Biochemist: The target is a Nudix hydrolase domain-containing protein from Bacillales: MITFGEKIEKIEYTSRPAVYGLFLHPENGKVAVIQTGDGKYFLPGGGIEARETHEECMKREALEEMGTEIDLGPFLGQAQRYFYSTNEYKYYLSQGYFYLCEIVRQISLPLEEDHTLIWLDPLEAEAGLFHEHQGWAVKEALKIHGLSKGESR

The starting design is an 88-residue minibinder: SIWSRLYEMVLENMRRGGEDSEKVARLFRDLMRELARMSARGERVSSLTIIEVIFRLMAGAGLSPEEQRLARRLLKPVLKAHKPAQAQ

Here is the predicted structure of the unmutated complex.
Amino acid sequence: MITFGEKIEKIEYTSRPAVYGLFLHPENGKVAVIQTGDGKYFLPGGGIEARETHEECMKREALEEMGTEIDLGPFLGQAQRYFYSTNEYKYYLSQGYFYLCEIVRQISLPLEEDHTLIWLDPLEAEAGLFHEHQGWAVKEALKIHGLSKGESR
Amino acid sequence: SIWSRLYEMVLENMRRGGEDSEKVARLFRDLMRELARMSARGERVSSLTIIEVIFRLMAGAGLSPEEQRLARRLLKPVLKAHKPAQAQ
Repeated sequence: MITFGEKIEKIEYTSRPAVYGLFLHPENGKVAVIQTGDGKYFLPGGGIEARETHEECMKREALEEMGTEIDLGPFLGQAQRYFYSTNEYKYYLSQGYFYLCEIVRQISLPLEEDHTLIWLDPLEAEAGLFHEHQGWAVKEALKIHGLSKGESR
Repeated sequence: SIWSRLYEMVLENMRRGGEDSEKVARLFRDLMRELARMSARGERVSSLTIIEVIFRLMAGAGLSPEEQRLARRLLKPVLKAHKPAQAQ
């Protein structure tokens, strides 16, 4: 299991499974990130709700955060991060499931008013994403995308 | 139940929206009807299903930009009731 952050041995962490999408812009190769009202960058996505599949979760988060219909593509992998949430005053293990995704169409403005979709160069996204395992996922997306282009037939 | 809570929230929004816009009130009435049909069919109520219904109804409602802002403001508590905190 690919793991980031330091586990504090005496702390009991709450597991939080989440799905994130890697969107690579078809024309310039930039990566979609969401900037929240506090200026932090996250990949599009979020926590899995009760009885959601990964596809349902990712499609819901895309509508909420970007106002878009999306197609869920290949699974990139799983990675996790131990962290302390200053917003919730809790210790979490963020269990990330990462997928390549494609925007099918813009339907409406996103429902999350304080979330802004930004397209970043992949190096900027990798360095700027708040969670380390999301930066890892950017690298994985580039590897898979590069393999697809290099094996184009 | 979650269904009962959603119904009450949507009903309240229909009343509040009606104070400012008949189209917004109609939007929430139509949402309430769709939720009732889903429940009667025994469909599993999920956040994705609810938000897809909402987006479809808003697209067909002919709302002005001001009415869209009102509708989004009223919908936010309905959707946030089921959203887990995003990992930071």

How does it sit on the target?

Structural biologist: The prediction cannot place it with any confidence. Every structure and binding effect we discuss is computed rather than measured. Each variant is compared with the parent sequence, meaning the best binder up to that point.

Biochemist: What does Ser4→Asp do in the binder's first helix?

Structural biologist: Predicted affinity increases, and this becomes the parent sequence. The binder now takes a defined position, although Asp4 makes no lasting contact with the target. Aspartate often stabilizes the start of a helix, so the benefit may come through the fold.

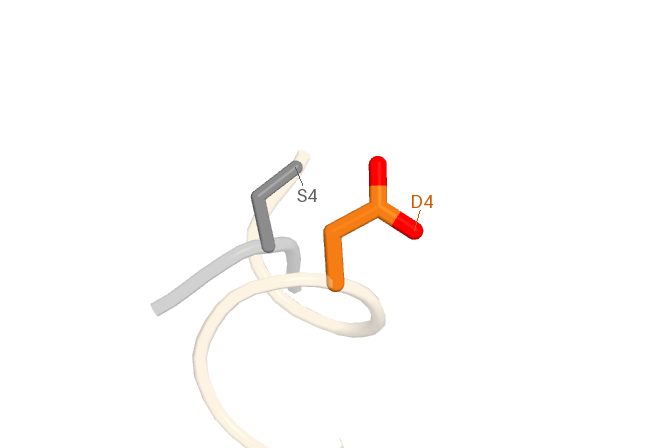
Ser4→Asp, with the old side chain gray and the new one orange; target residues, blue in close-ups, are too distant to appear here. Throughout, dashed lines are the polar contacts of just the one model drawn; the text counts only contacts that most of the models share.

Biochemist: And Arg72→Val, in helix 4?

Structural biologist: That gives a predicted loss, so arginine stays. Arg72 lies against the target's loop residues Leu109 and Leu111, whereas with valine the binder's placement becomes uncertain. A short, branched side chain probably cannot replace arginine's long hydrocarbon stem.

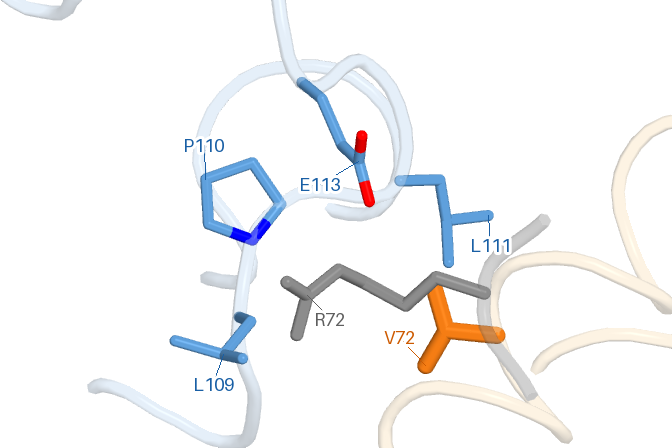
Arg72→Val beside target Leu109, Pro110, Leu111 and Glu113.

Biochemist: What about Arg72→Lys?

Structural biologist: The predicted effect is negative again. Lysine keeps the charge, yet the complex is no longer reliably modelled. I infer that arginine's reach and shape against the two target leucines matter beyond its charge.

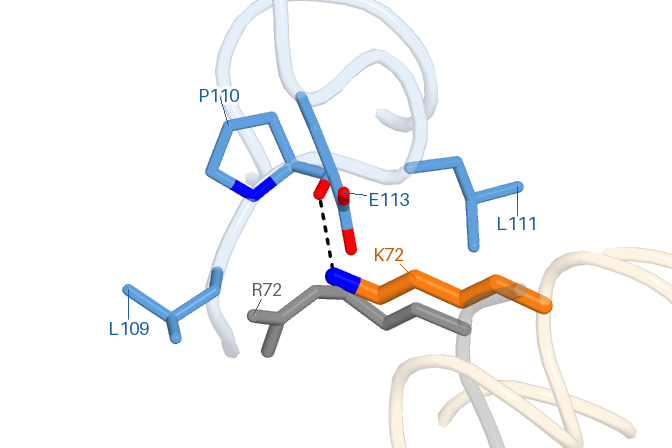
Arg72→Lys beside target Leu109, Pro110, Leu111 and Glu113.

Biochemist: Further along helix 4, what happens with Pro77→Ala?

Structural biologist: There is a large predicted gain, and the edit is carried forward. Neither residue holds a contact with the target, but the binder shifts, and its Lys83 no longer sits near the like charge of target Arg60. Proline disrupts helical hydrogen bonding, so alanine may allow a more regular helix that seats with less repulsion.

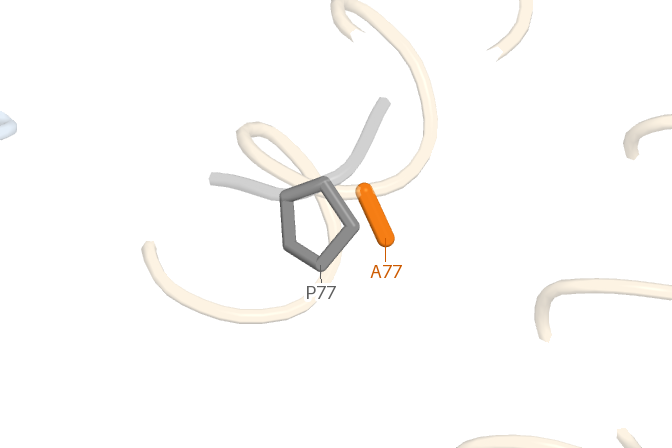
Pro77→Ala, with no target residue near enough to show.

Biochemist: How does Arg69→Gln fare in the same helix?

Structural biologist: Predicted affinity is essentially unchanged, and the parent sequence stands. Arginine only grazes target Glu113, while glutamine hydrogen-bonds to it. That bond may be worth little more than the bonds to water it replaces.

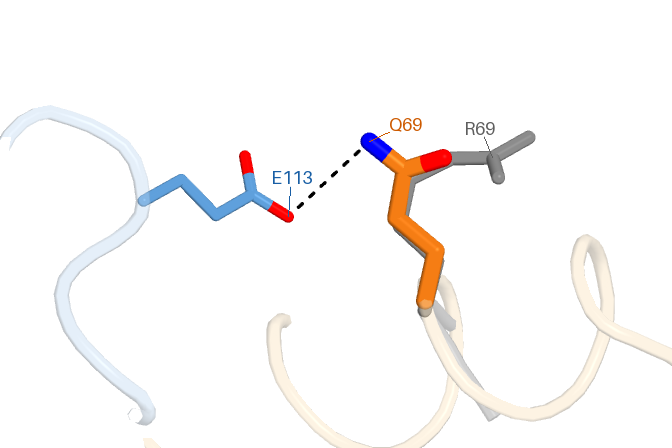
Arg69→Gln beside target Glu113.

Biochemist: What about Arg33→Glu + Gly60→Gln, in helices 2 and 3?

Structural biologist: Together their predicted effect is positive, and both join the parent sequence. Neither position engages the target steadily, before or after. Replacing glycine may firm up helix 3, and the charge reversal may improve the binder's electrostatics, but I cannot credit either edit separately.

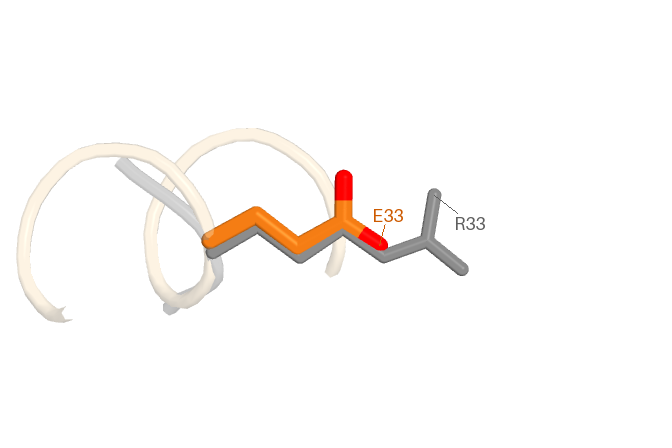
Arg33→Glu, with no target residue within drawing range.

Biochemist: And Ile54→Ala + Phe55→Tyr, both in helix 3?

Structural biologist: The predicted effect is neutral, so the pair is not kept. Position 54 has no consistent target partner either way. Tyr55 rests against target Leu63, Ile107, Ser108 and Leu111, just as phenylalanine does, and its hydroxyl adds no new bond in that largely hydrophobic patch.

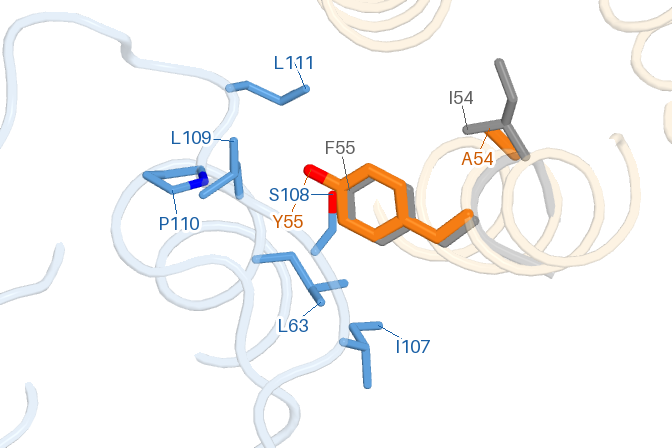
Ile54→Ala + Phe55→Tyr, with target Leu63 and Ile107 through Leu111.

Biochemist: Back in helix 4, what does Lys76→Gly do?

Structural biologist: Predicted affinity decreases sharply, so lysine remains. Lys76 leans on target Leu111 and forms a salt bridge with target Glu112, and glycine gives up both. It may also loosen the helix.

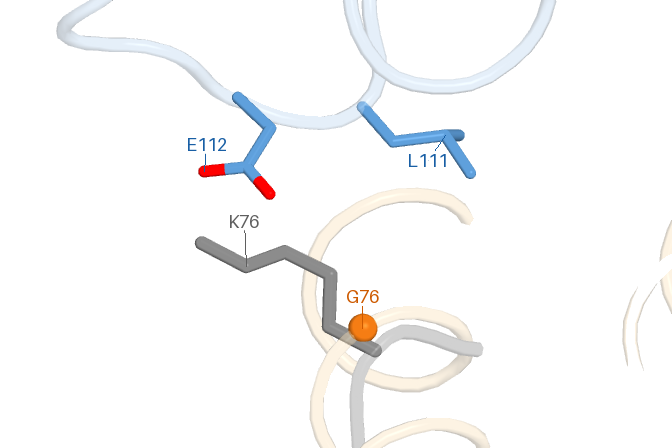
Lys76→Gly beside target Leu111 and Glu112.

Biochemist: And Pro65→Glu, near the start of that helix?

Structural biologist: There is no appreciable predicted change, and the edit is left out. Neither side chain settles against the target. Proline is generally comfortable in a helix's first turn, so there may be little strain to relieve.

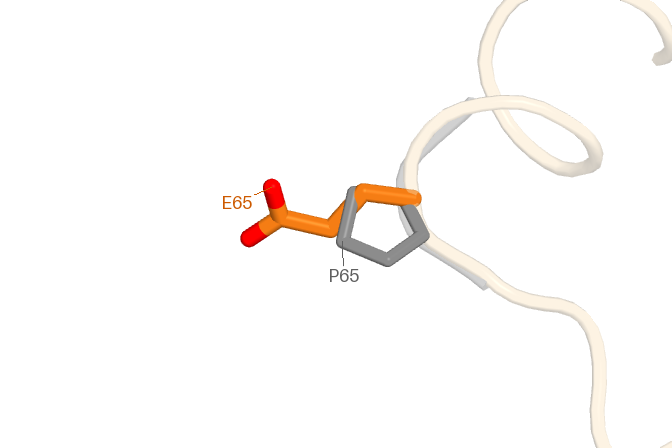
Pro65→Glu, with no target residue nearby to draw.

Biochemist: What comes of Ile51→Thr, in helix 3?

Structural biologist: A large predicted loss. Ile51 nestles against Leu63 and Glu64 on a target helix, while threonine keeps only Leu63. Binder Pro84 also loses its contact with target Ala50. The smaller, more polar side chain probably covers this surface poorly.

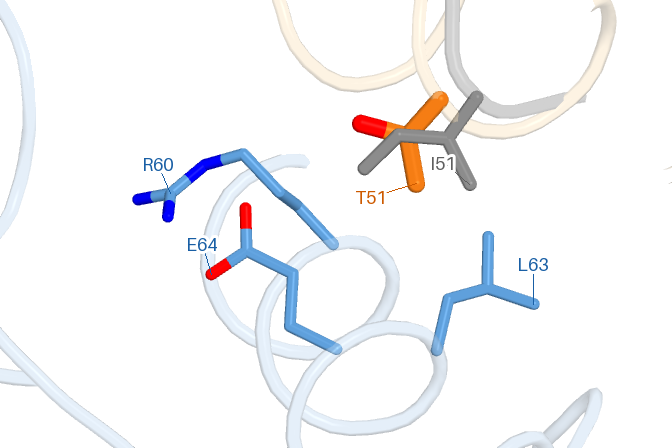
Ile51→Thr beside target Arg60, Leu63 and Glu64.

Biochemist: And a larger residue there, Ile51→Trp?

Structural biologist: Its predicted effect is also strongly negative, and isoleucine stays. The fit against target Leu63 and Glu64 gives way to a complex with no dependable arrangement. Taken with threonine, this suggests a site suited to a moderately sized hydrophobic residue.

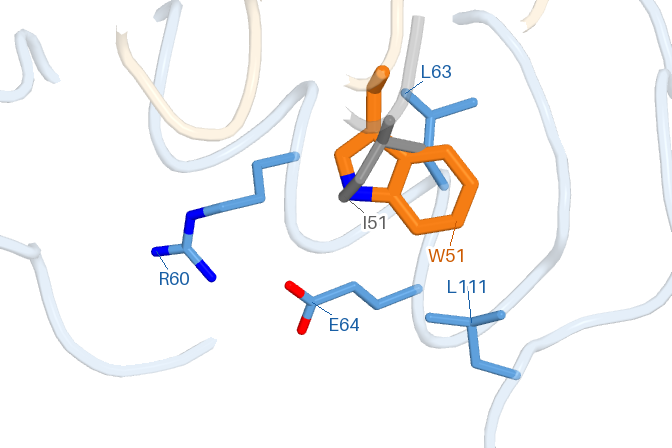
Ile51→Trp among target Arg60, Leu63, Glu64 and Leu111.

Biochemist: What does Ile54→Ala do by itself?

Structural biologist: It brings a predicted gain and enters the parent sequence. Contacts don't explain it, since neither residue has a stable one with the target, though alanine does favor helices. The same edit is neutral alongside Phe55→Tyr, which suggests that tyrosine cancels the benefit.

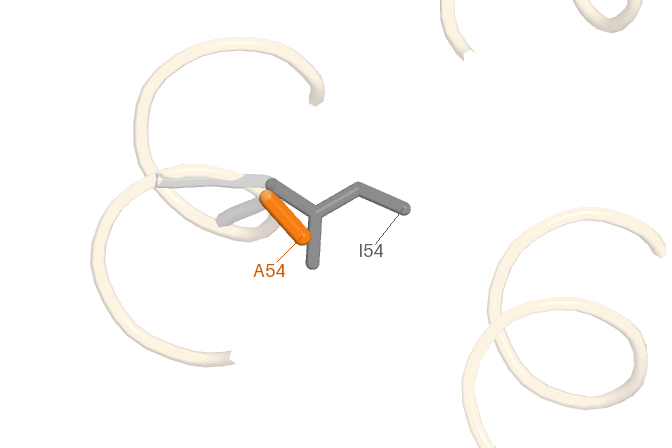
Ile54→Ala, with no target residue close enough to appear.

Biochemist: How about Arg72→Trp?

Structural biologist: Predicted affinity decreases greatly, so it is set aside. Tryptophan retains target Leu109 and Leu111, adds Ser108, and hydrogen-bonds to the backbone of target Pro110. Meanwhile, binder Lys76 trades its salt bridge with target Glu112 for a hydrogen bond to the Leu111 backbone. The bulky ring may disturb the fit along this loop, but the contacts alone don't account for the loss.

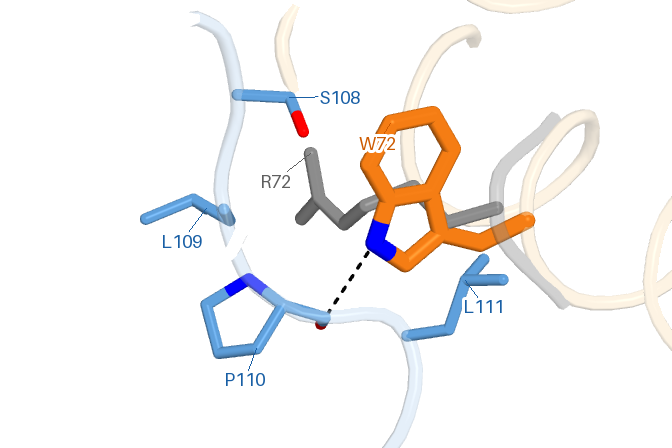
Arg72→Trp beside target Ser108, Leu109, Pro110 and Leu111.

Biochemist: What happens with Lys76→Asn?

Structural biologist: The predicted effect is about neutral, and lysine is retained. A hydrogen bond to target Glu112 replaces the salt bridge, and binder Ala85 gains a backbone-to-backbone hydrogen bond with target Ala50. A positive charge at position 76 therefore seems dispensable.

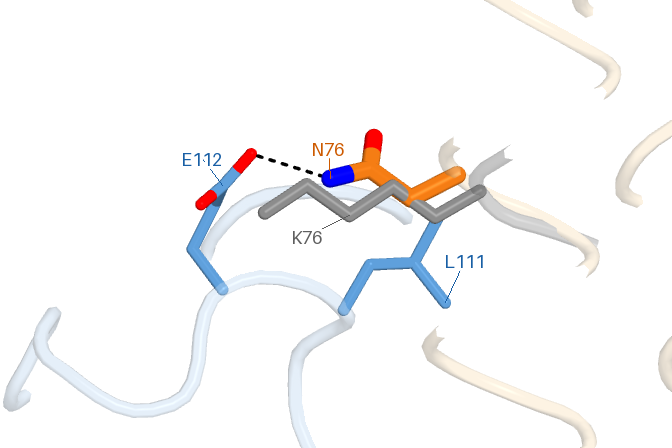
Lys76→Asn beside target Leu111 and Glu112.

Biochemist: And Lys76→Arg?

Structural biologist: Predicted affinity holds roughly level, leaving the parent sequence as it is. Instead of pairing with target Glu112, arginine lies against Leu111 and hydrogen-bonds to its backbone. Binder Arg44 also picks up contact with target Arg51. Considering glycine and asparagine too, position 76 appears to need a side chain that engages this loop, with some freedom in how.

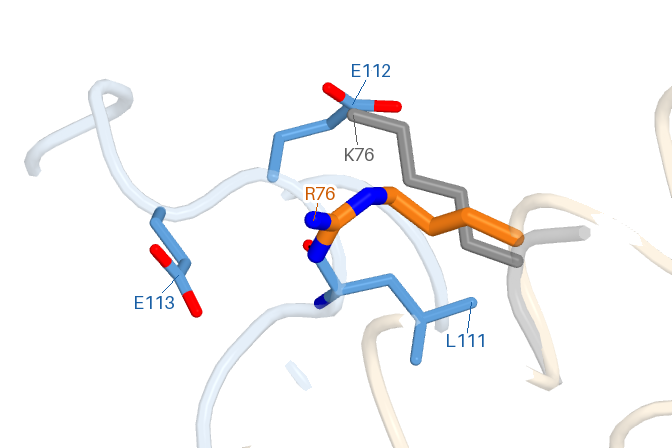
Lys76→Arg beside target Leu111, Glu112 and Glu113.

Biochemist: What about Ala87→Gln, in the binder's tail?

Structural biologist: There is neither a clear predicted gain nor a loss, so alanine stays. It brushes target Ser15, while glutamine brushes target Glu49 and Ala50. Such glancing contacts probably contribute little.

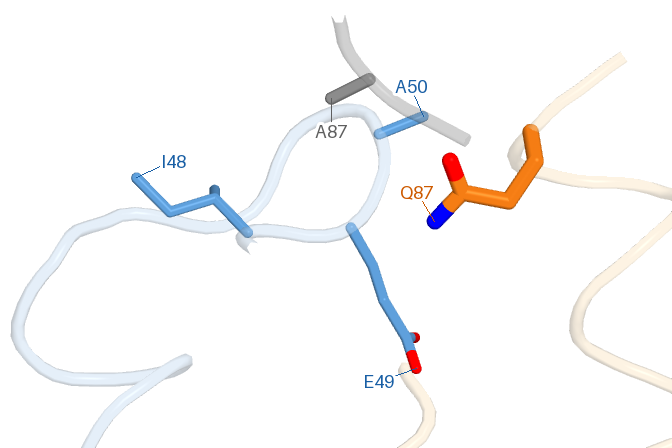
Ala87→Gln near target Ile48, Glu49 and Ala50, with the old binder laid onto the new pose.

Biochemist: And Arg72→Ile?

Structural biologist: The predicted effect is negative, and arginine is kept. Isoleucine touches target Leu111 but loses Leu109, which binder Gln68 now meets instead. Hydrophobic character alone apparently cannot reproduce arginine's fit across both leucines.

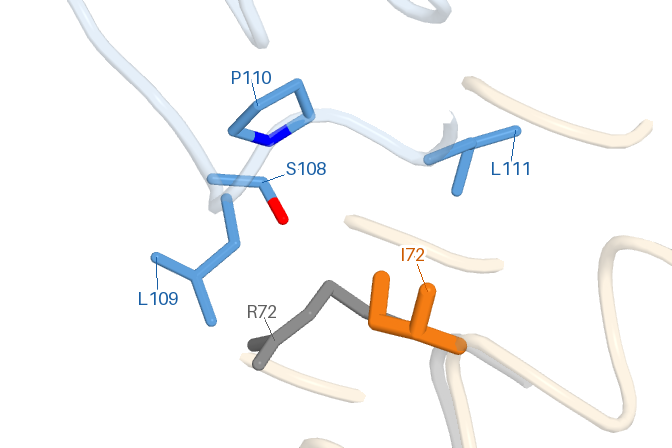
Arg72→Ile beside target Ser108, Leu109, Pro110 and Leu111.

Biochemist: Which design ranks highest overall?

Structural biologist: The one carrying Ser4→Asp + Arg33→Glu + Ile54→Ala + Gly60→Gln + Pro77→Ala. It shows a large predicted gain over the start and a confidently modelled interface, although none of those residues steadily touches the target. Its sequence is: SIWDRLYEMVLENMRRGGEDSEKVARLFRDLMEELARMSARGERVSSLTIIEVAFRLMAQAGLSPEEQRLARRLLKAVLKAHKPAQAQ

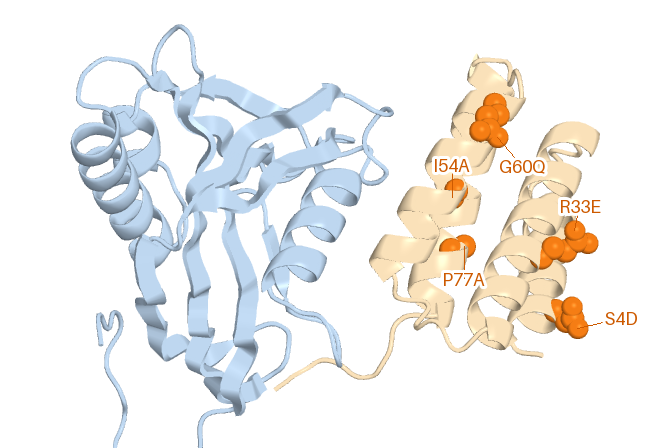
The whole final complex, with the target pale blue, the binder pale orange and side chains that differ from the start as orange spheres.

Biochemist: So what does this target want from a binder?

Structural biologist: The predictions favor a hydrophobic center on binder helix 3. Leu48 lies against target Glu56, Lys59 and Arg60, and a medium-sized Ile51 against target Leu63 and Glu64. Phe55, apparently better without a hydroxyl, spans target Leu63 and the loop around Leu111.

Binder helix 4 holds that loop through Arg72, preferred over every replacement tried, the hydrophobic Leu75, and position 76, where lysine, asparagine or arginine serves. Around the edge, binder Arg44 forms a salt bridge with target Glu56, binder Ser47 hydrogen-bonds to target Glu49, and binder Lys83 and Pro84 rest on target Glu49 and Ala50, respectively.

The predictions disfavor threonine or tryptophan at binder position 51, replacing Arg72, glycine at 76 and proline at 77. They appear to reward helix-friendly residues behind the interface, while extra contacts alone are no assurance of a predicted gain.